# Side-chain replacements in a nanobody against a DUF424 protein

The target, a DUF424 domain-containing protein: MKFLFWAKIHEIKDDLVVAICDEELLGKKIKIKENFEIEISEEFYGGKLIDEKNAIELIKKATIANLFGNKIVEIAIRENLIEKENVIEFKGIKHAQIIEL

The starting nanobody, numbered sequentially rather than by an antibody scheme: DVQLVESGGGLVQPGGSLRLSCAASESRFSLISMAWYRQGPGEQRELVAVIFSSGSANYADSVKGRFTISRDNAKNMVYLLMSNLRPEDTAVYYCNRGGQEPWGQGTQVTVSS

Here is the predicted structure of the unmutated complex.
Amino acid sequence: MKFLFWAKIHEIKDDLVVAICDEELLGKKIKIKENFEIEISEEFYGGKLIDEKNAIELIKKATIANLFGNKIVEIAIRENLIEKENVIEFKGIKHAQIIEL
Amino acid sequence: DVQLVESGGGLVQPGGSLRLSCAASESRFSLISMAWYRQGPGEQRELVAVIFSSGSANYADSVKGRFTISRDNAKNMVYLLMSNLRPEDTAVYYCNRGGQEPWGQGTQVTVSS
């Protein structure tokens, strides 16, 4: 129970889209350069705070999992839900997506 | 099956421009991030730009200010507008779903005088 994660579920027709980010990232803008930034939007990620066990269960249920943050991405790697080669990193912050076939 | 078809590459002089296109046969296209990668001779594939489902974009330092990624969700298309091209931009360019299989054949960009 060391880390918490923001998780929001978006049910879109036949897809269960699960958006999860590290707790500290919600609503932050990650500055890449003066005119470009990434926003970890409350609209997309800002649902419910959950623990690691529940985050893993949600990722496994999702048809699309959108993960943002070093902690959640490392957990997904540890659990063999993604591979290191599927991780995108920006300014030391990791992003990954899992798309069920 | 998901299929990714890159096009728009070619031979261009330094300082020139090219617009790459990517057709994706992904029915969930509007819900996912898409990215451009490139692979130069004898090099590993590297991330160039990403566009999130929100439409927000991020770029590798080497291409910031020169390249623009965009998407058209109605057509399942991703684009890369490349400006002020340099010899070091020479590579095969690939679009992808963030490193996931499958990969397309890519499109060759050659910047040479």
């Amino acid at each position: 129970m060391k880390f918490l994660f923001w998780a929001k579920i978006h049910e879109i027709k036949d897809d269960l889209v699960v958006a999860i980010c590290d707790e500290e990232l919600l609503g932050k803008k990650i500055k890449i350069k003066e005119n470009f930034e990434i926003e970890i939007s409350e609209e997309f990620y800002g649902g419910k705070l959950i623990d690691e066990k529940n985050a893993i269960e949600l990722i496994k249920k999702a048809t699309i999992a959108n993960l943002f943050g070093n902690k959640i991405v490392e957990i997904a790697i540890r659990e063999n839900l993604i591979e290191k080669e599927n991780v995108i990193e920006f300014k030391g912050i990791k992003h990954a997506q899992i798309i069920e076939l | 099956d998901v299929q990714l078809v890159e096009s728009g590459g070619g031979l261009v002089q330094p300082g020139g421009s090219l617009r790459l296109s990517c057709a994706a046969s992904e029915s969930r296209f509007s819900l996912i991030s898409m990215a451009w990668y490139r692979q130069g001779p004898g090099e590993q594939r590297e991330l160039v730009a990403v566009i999130f489902s929100s439409g927000s974009a991020n770029y590798a330092d080497s291409v910031k200010g020169r390249f623009t990624i965009s998407r058209d969700n109605a057509k399942n298309m991703v684009y890369l507008l490349m400006s002020n091209l340099r010899p070091e931009d020479t590579a095969v360019y690939y679009c992808n779903r963030g490193g996931q299989e499958p990969w397309g054949q890519g499109t060759q960009v050659t910047v040479s005088s």

The site was made largely of strands. The nanobody's CDR1 lay against target I12, D15, I64 and I99, its CDR2 against target I38 and F90, and its CDR3 along target N86 and Q97.

All structures and outcomes here are a model's predictions, plausible but untested by experiment. Each trial was compared with the template, the best design up to that point. Residues belong to the nanobody unless marked as the target's.

## Trial 1

I32P and R97K changed two residues that packed against target I99. I32 also touched target I64, and R97 made a backbone hydrogen bond to target Q97. The predicted loss was large, and no reliable pose emerged. Proline may have distorted CDR1, though lysine could share the blame.

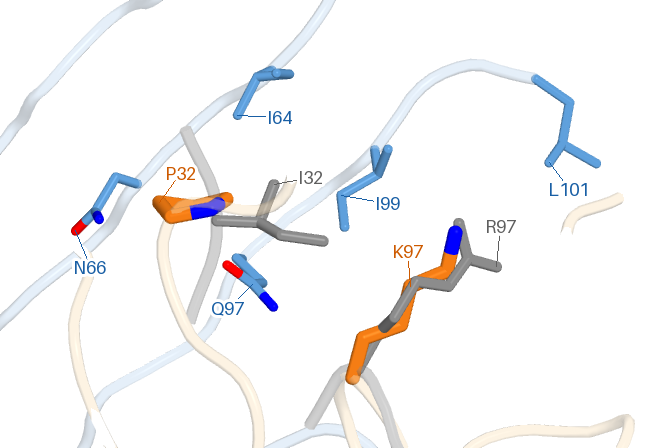
I32P and R97K overlaid on the template's pose near target I64, Q97 and I99, with old side chains gray, new ones orange and target residues blue. Dashes in these pictures mark polar contacts in a single prediction; some don't hold up in repeat predictions, and the text doesn't count them.

## Trial 2

Q100N shortened a CDR3 glutamine that only grazed target N86 and Q97 through I99. The modelled interaction got stronger, and this became the template. Asparagine hydrogen-bonded to the backbone of target Q97 and packed against target I99, probably because the shorter side chain held its amide at a better distance from the strand.

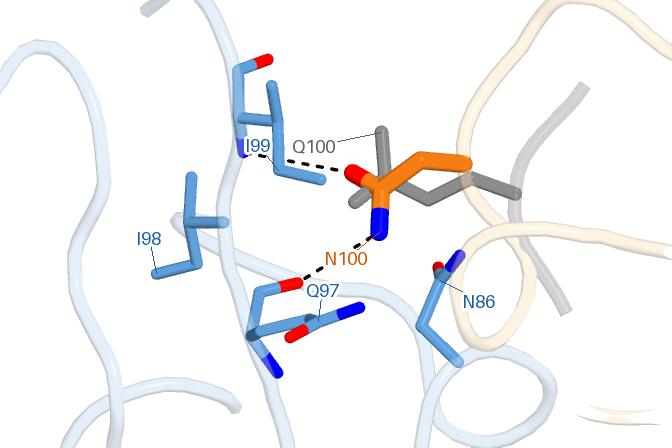
Q100N beside target N86, Q97, I98 and I99.

## Trial 3

F52L replaced a CDR2 ring that rested on target I38, F68, F90 and H95. It was predicted to be tolerated, with no real change, and the template stayed. Leucine kept only target I38 and F90, suggesting that a smaller hydrophobic group sufficed. Framework K64 also lost its proximity to the like-charged target K91.

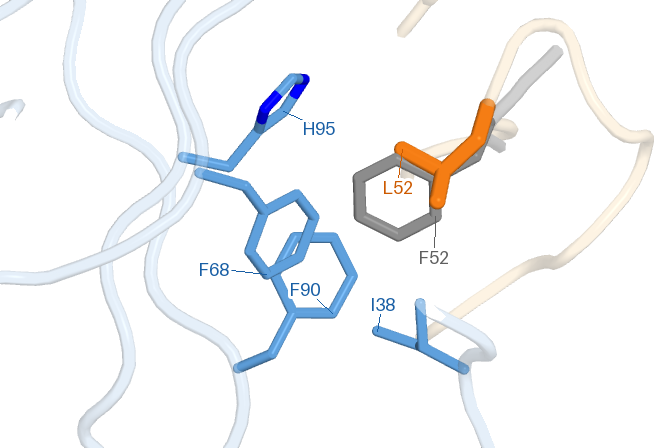
F52L among target I38, F68, F90 and H95.

## Trial 4

R28L, F52Y and N58K came together. R28 had packed against target I64 and formed a salt bridge with target D15, F52 sat in its mostly hydrophobic patch, and N58 touched target I32, I38 and F90. The combination was predicted to be severely damaging and could not be placed with confidence. Losing the salt bridge or adding polar groups to that patch could each have contributed.

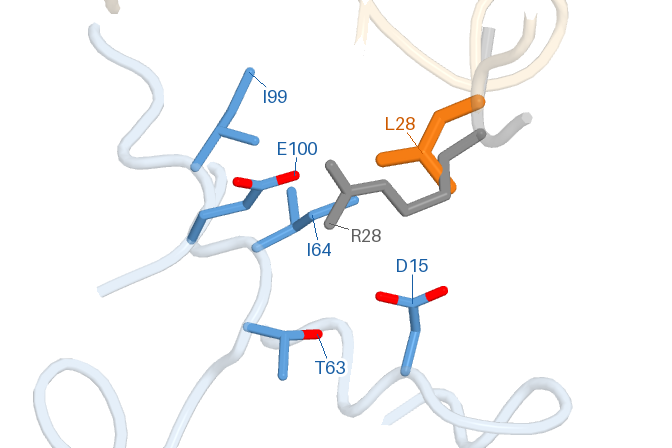
R28L overlaid on the template's pose near target D15, I64 and E100.

## Trial 5

R28F and I32N removed the charge facing target D15 and the hydrocarbon against target I64 and I99. A large predicted loss followed, with no dependable pose. Phenylalanine cannot form a salt bridge, and an amide is costly to bury between isoleucines, so either might have been responsible.

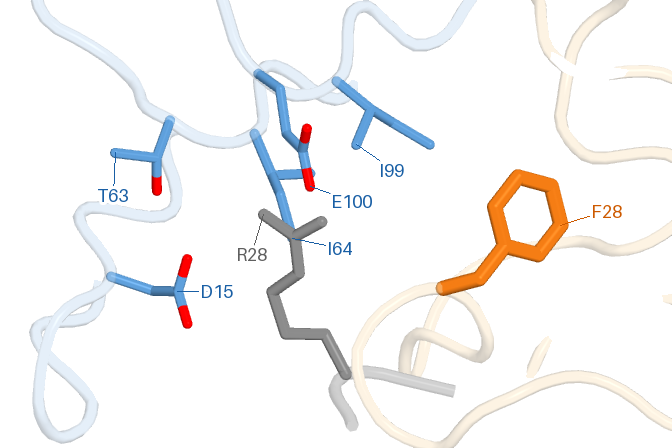
R28F overlaid on the template's pose beside target D15, I64 and E100.

## Trial 6

F52L returned with S53A and G98L. S53 had no consistent target contact, while G98 brushed target N86, I88 and Q97. The modelled interaction was essentially unchanged, and the template was retained. L52 behaved as before, A53 made no steady contact, and L98 packed against target I88 and Q97. There was evidently room for a side chain at 98, though the set brought no net benefit.

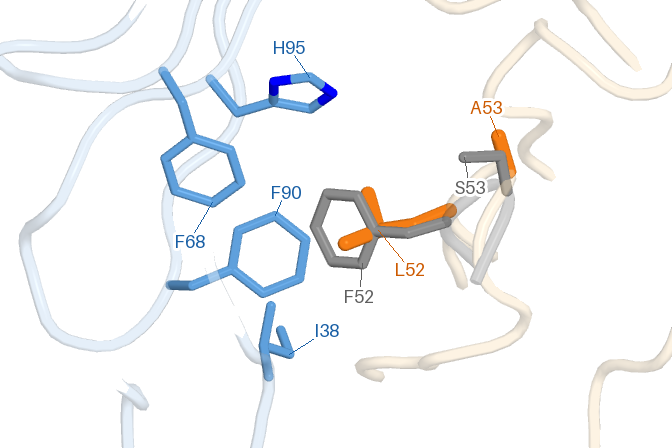
F52L and S53A near target I38, F68, F90 and H95.

## Trial 7

G98P and G99S replaced both CDR3 glycines, the first lightly touching the target and the second hydrogen-bonding through its backbone to target N86. The modelled interaction got much weaker, and the pose became uncertain. Since leucine had fitted at 98, proline's rigidity or a need for glycine at 99 seemed the likelier explanations.

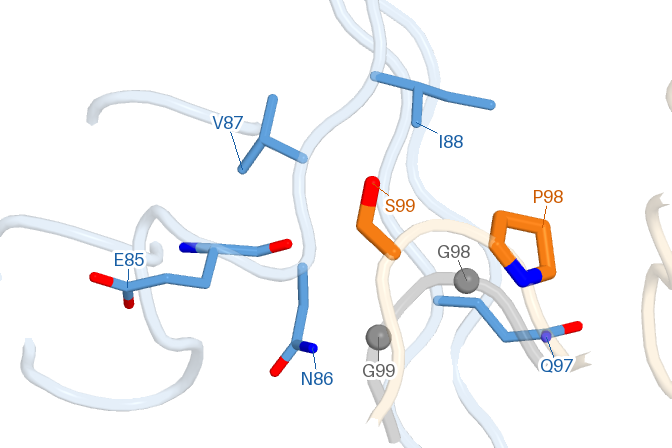
G98P and G99S beside target N86, I88 and Q97.

## Trial 8

F52Y added a hydroxyl to the ring against target F68, F90 and H95, while N100P removed the amide bonded to the backbone of target Q97. Together they were predicted to be highly damaging, leaving no credible pose. Proline could not have supplied that bond, although tyrosine had now featured in two large losses.

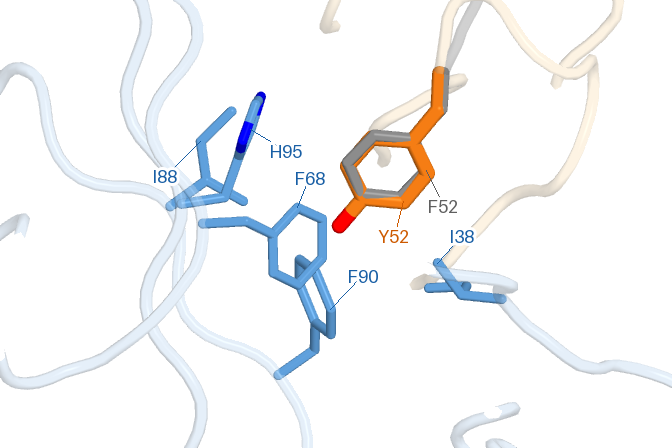
F52Y overlaid on the template's pose among target I38, F68, F90 and H95.

## Trial 9

I32H, at the contact with target I64 and I99, was paired with F52L in the patch around target F90. The result was a large predicted loss without a settled pose. F52L alone had been tolerated, so histidine was the likely cause, its polar ring being a poor match for two aliphatic neighbours.

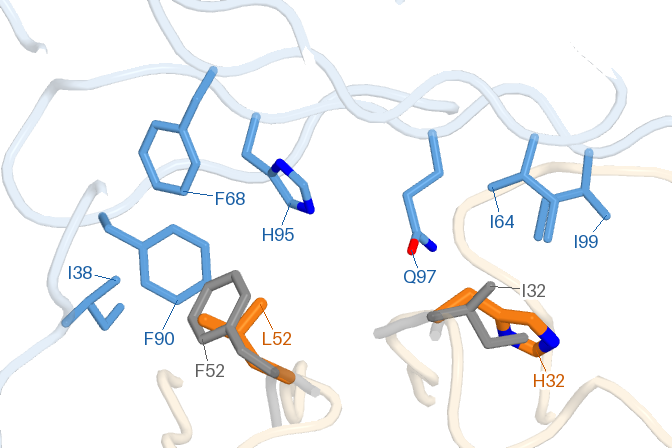
I32H and F52L with target I64, I99, I38 and F90.

## Trial 10

I32T and F52L altered the same two contacts. The modelled interaction got weaker, though less drastically. Threonine held target I99 but lost target I64, L52 kept target I38 and F90, and N58 gained a hydrogen bond to the backbone of target E89. Threonine's branched shape probably preserved part of isoleucine's packing, but it was too small or too polar to substitute fully.

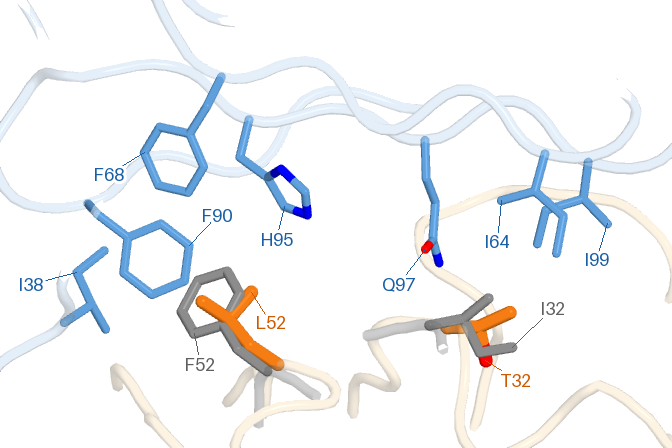
I32T and F52L with target I64, I99, I38 and F90.

## Trial 11

V50L enlarged a valine touching target I88, and was combined with F52L, near target F90, and N100F, at the hydrogen bond to target Q97. This gave a predicted loss. L50 reached target I88, F90 and H95, while L52 touched target I38, F68 and H95 but left F90. F100 packed against target N86 and Q97 without the hydrogen bond. Losing that bond or crowding CDR2 may have outweighed the added packing.

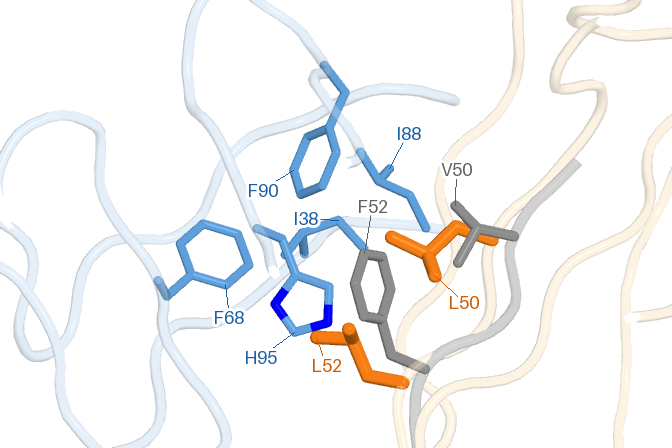
V50L and F52L among target I38, F68, I88, F90 and H95.

## Trial 12

S33K, N58Y and N100T were tried together. S33 had hydrogen-bonded to target H95 and, through its backbone, to target Q97. N58 lay against target I32, I38 and F90, and N100 bonded to the backbone of target Q97. The set was predicted to be very damaging, and no trustworthy pose was found. A long, charged lysine in serine's place was one plausible culprit among the three.

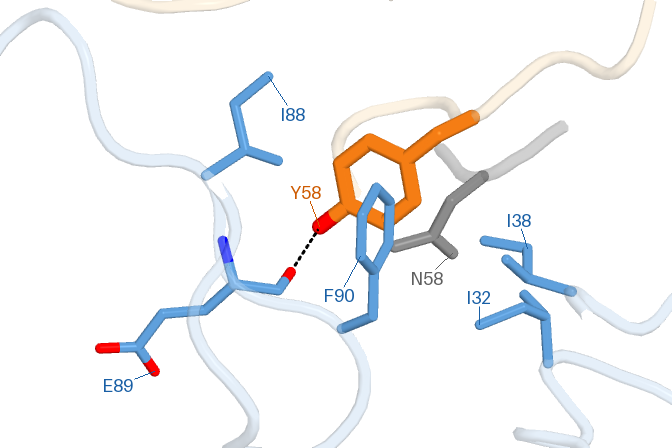
N58Y near target I32, I38 and F90.

## Trial 13

R28P and L31Q changed the CDR1 residues touching target D15 and I64, and target I12, respectively. The modelled interaction got far weaker, with no well-defined pose. The pair gave up a salt bridge and made a hydrophobic contact polar, and proline may also have bent the loop.

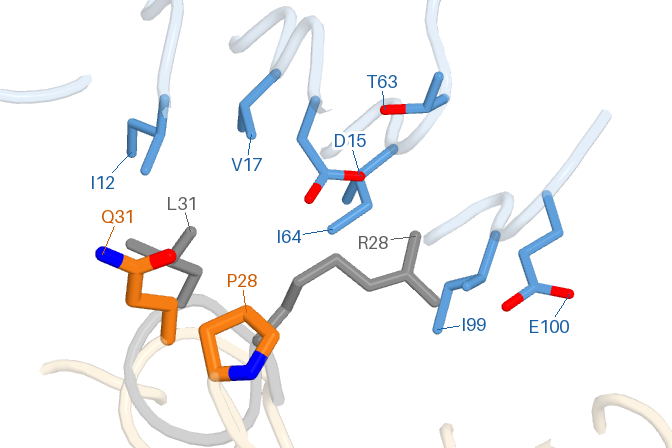
R28P and L31Q overlaid on the template's pose near target I12, D15 and I64.

## Trial 14

R28H altered the partner of target D15, and F52E the ring against target I38, F68, F90 and H95. The predicted loss was again large, and the pose unresolved. A short, mostly neutral histidine would be a poor stand-in for arginine, and a carboxylate would be costly to bury in that patch.

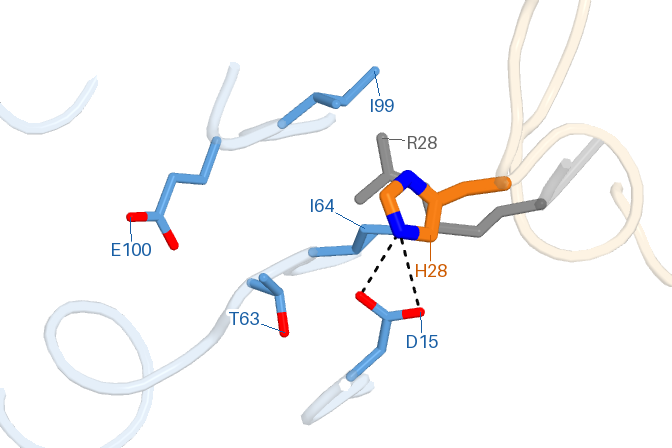
R28H beside target D15, I64 and E100.

## Trial 15

N58P replaced the asparagine against target I32, I38 and F90, and G98L the glycine skimming target N86, I88 and Q97. The pair was predicted to be advantageous and became the template. P58 packed on target I38 and F90, L98 on target I88 and Q97, and K64 was no longer close to target K91. Proline's nonpolar ring plausibly suited this surface, though neither replacement was tested alone.

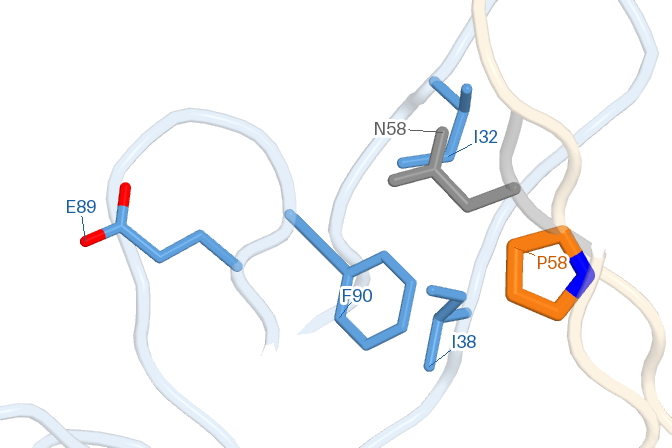
N58P beside target I32, I38 and F90.

## Trial 16

P58M exchanged the new proline, resting on target I38 and F90, for a flexible chain. The modelled interaction weakened, so proline stayed. Methionine touched target I32 and F90 but lost target I38, and R28 regained its salt bridge to target D15. Compactness or rigidity seemed to matter at 58 beyond hydrophobicity alone.

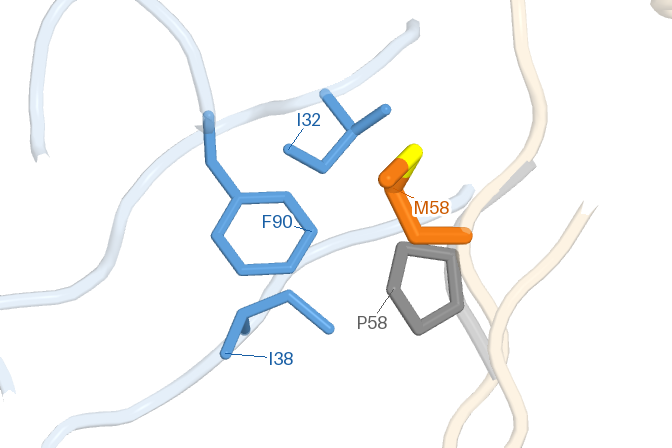
P58M among target I32, I38 and F90.

## Trial 17

F52L, S53A and A57I were combined in CDR2. F52 now touched target I38, F90 and H95, while S53 and A57 had no steady contacts. This produced a predicted gain, and all three were carried forward. L52 kept only target F90, A53 grazed target F44 and N66, and I57 still lacked a steady contact. Elsewhere, S56 packed against target I38 and S33 gained a hydrogen bond to target Q97. The loop may have resettled, but the contacts did not identify which replacement helped.

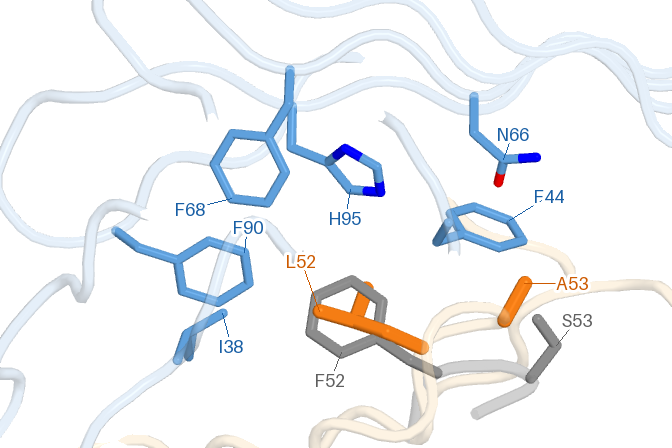
F52L and S53A near target I38, F44, N66 and F90.

## Trial 18

L98M lengthened the side chain lying against target I88 and Q97. It was predicted to be damaging, and leucine was kept. Methionine retained both contacts and added target H95 and A96, so lost contacts were not the explanation. Its flexibility may have cost more than the extra reach returned.

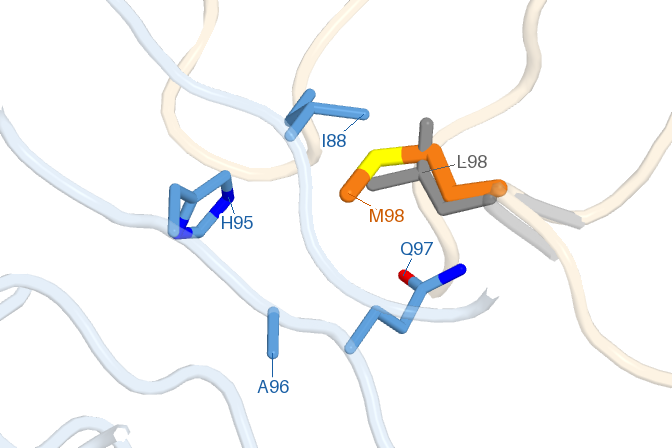
L98M against target I88, H95, A96 and Q97.

## What this target wants

The best design came from trial 17 and carried F52L, S53A, A57I, N58P, G98L and Q100N. Its predicted gain over the start was large, with moderate confidence in the modelled interface.

Its sequence: DVQLVESGGGLVQPGGSLRLSCAASESRFSLISMAWYRQGPGEQRELVAVILASGSIPYADSVKGRFTISRDNAKNMVYLLMSNLRPEDTAVYYCNRLGNEPWGQGTQVTVSS

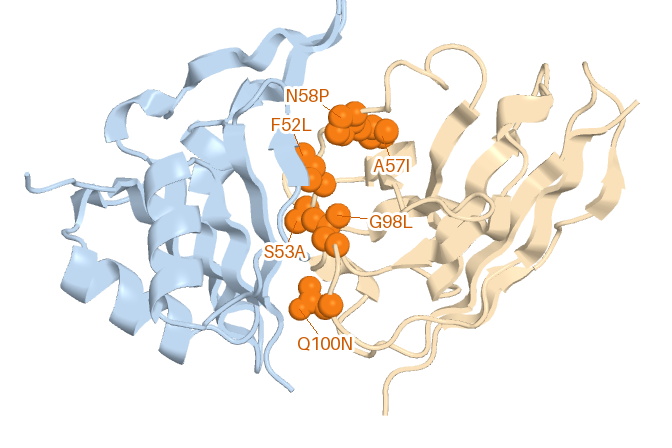
The final complex, with the target pale blue, the nanobody pale orange and side chains that differ from the start as orange spheres.

The predictions favored hydrophobic packing around hydrogen bonds to target Q97. In CDR1, that meant isoleucine at 32 against target I64 and I99, leucine at 31 against target I12, arginine at 28 near target D15 and E100, and a small serine at 33. In CDR2, they favored leucine or phenylalanine at 52 and a compact proline at 58, around target F90 and I38. In CDR3, they favored leucine at 98 against target I88, and asparagine at 100 joining R97 in bonding to target Q97.

The modelled results argued against polar residues at 32 or 52, prolines in CDR1 or CDR3, methionine at 58 or 98, and giving up R28 or N100. Apart from the methionines, these warnings rested on combined replacements, so the blame on any one position remained an inference.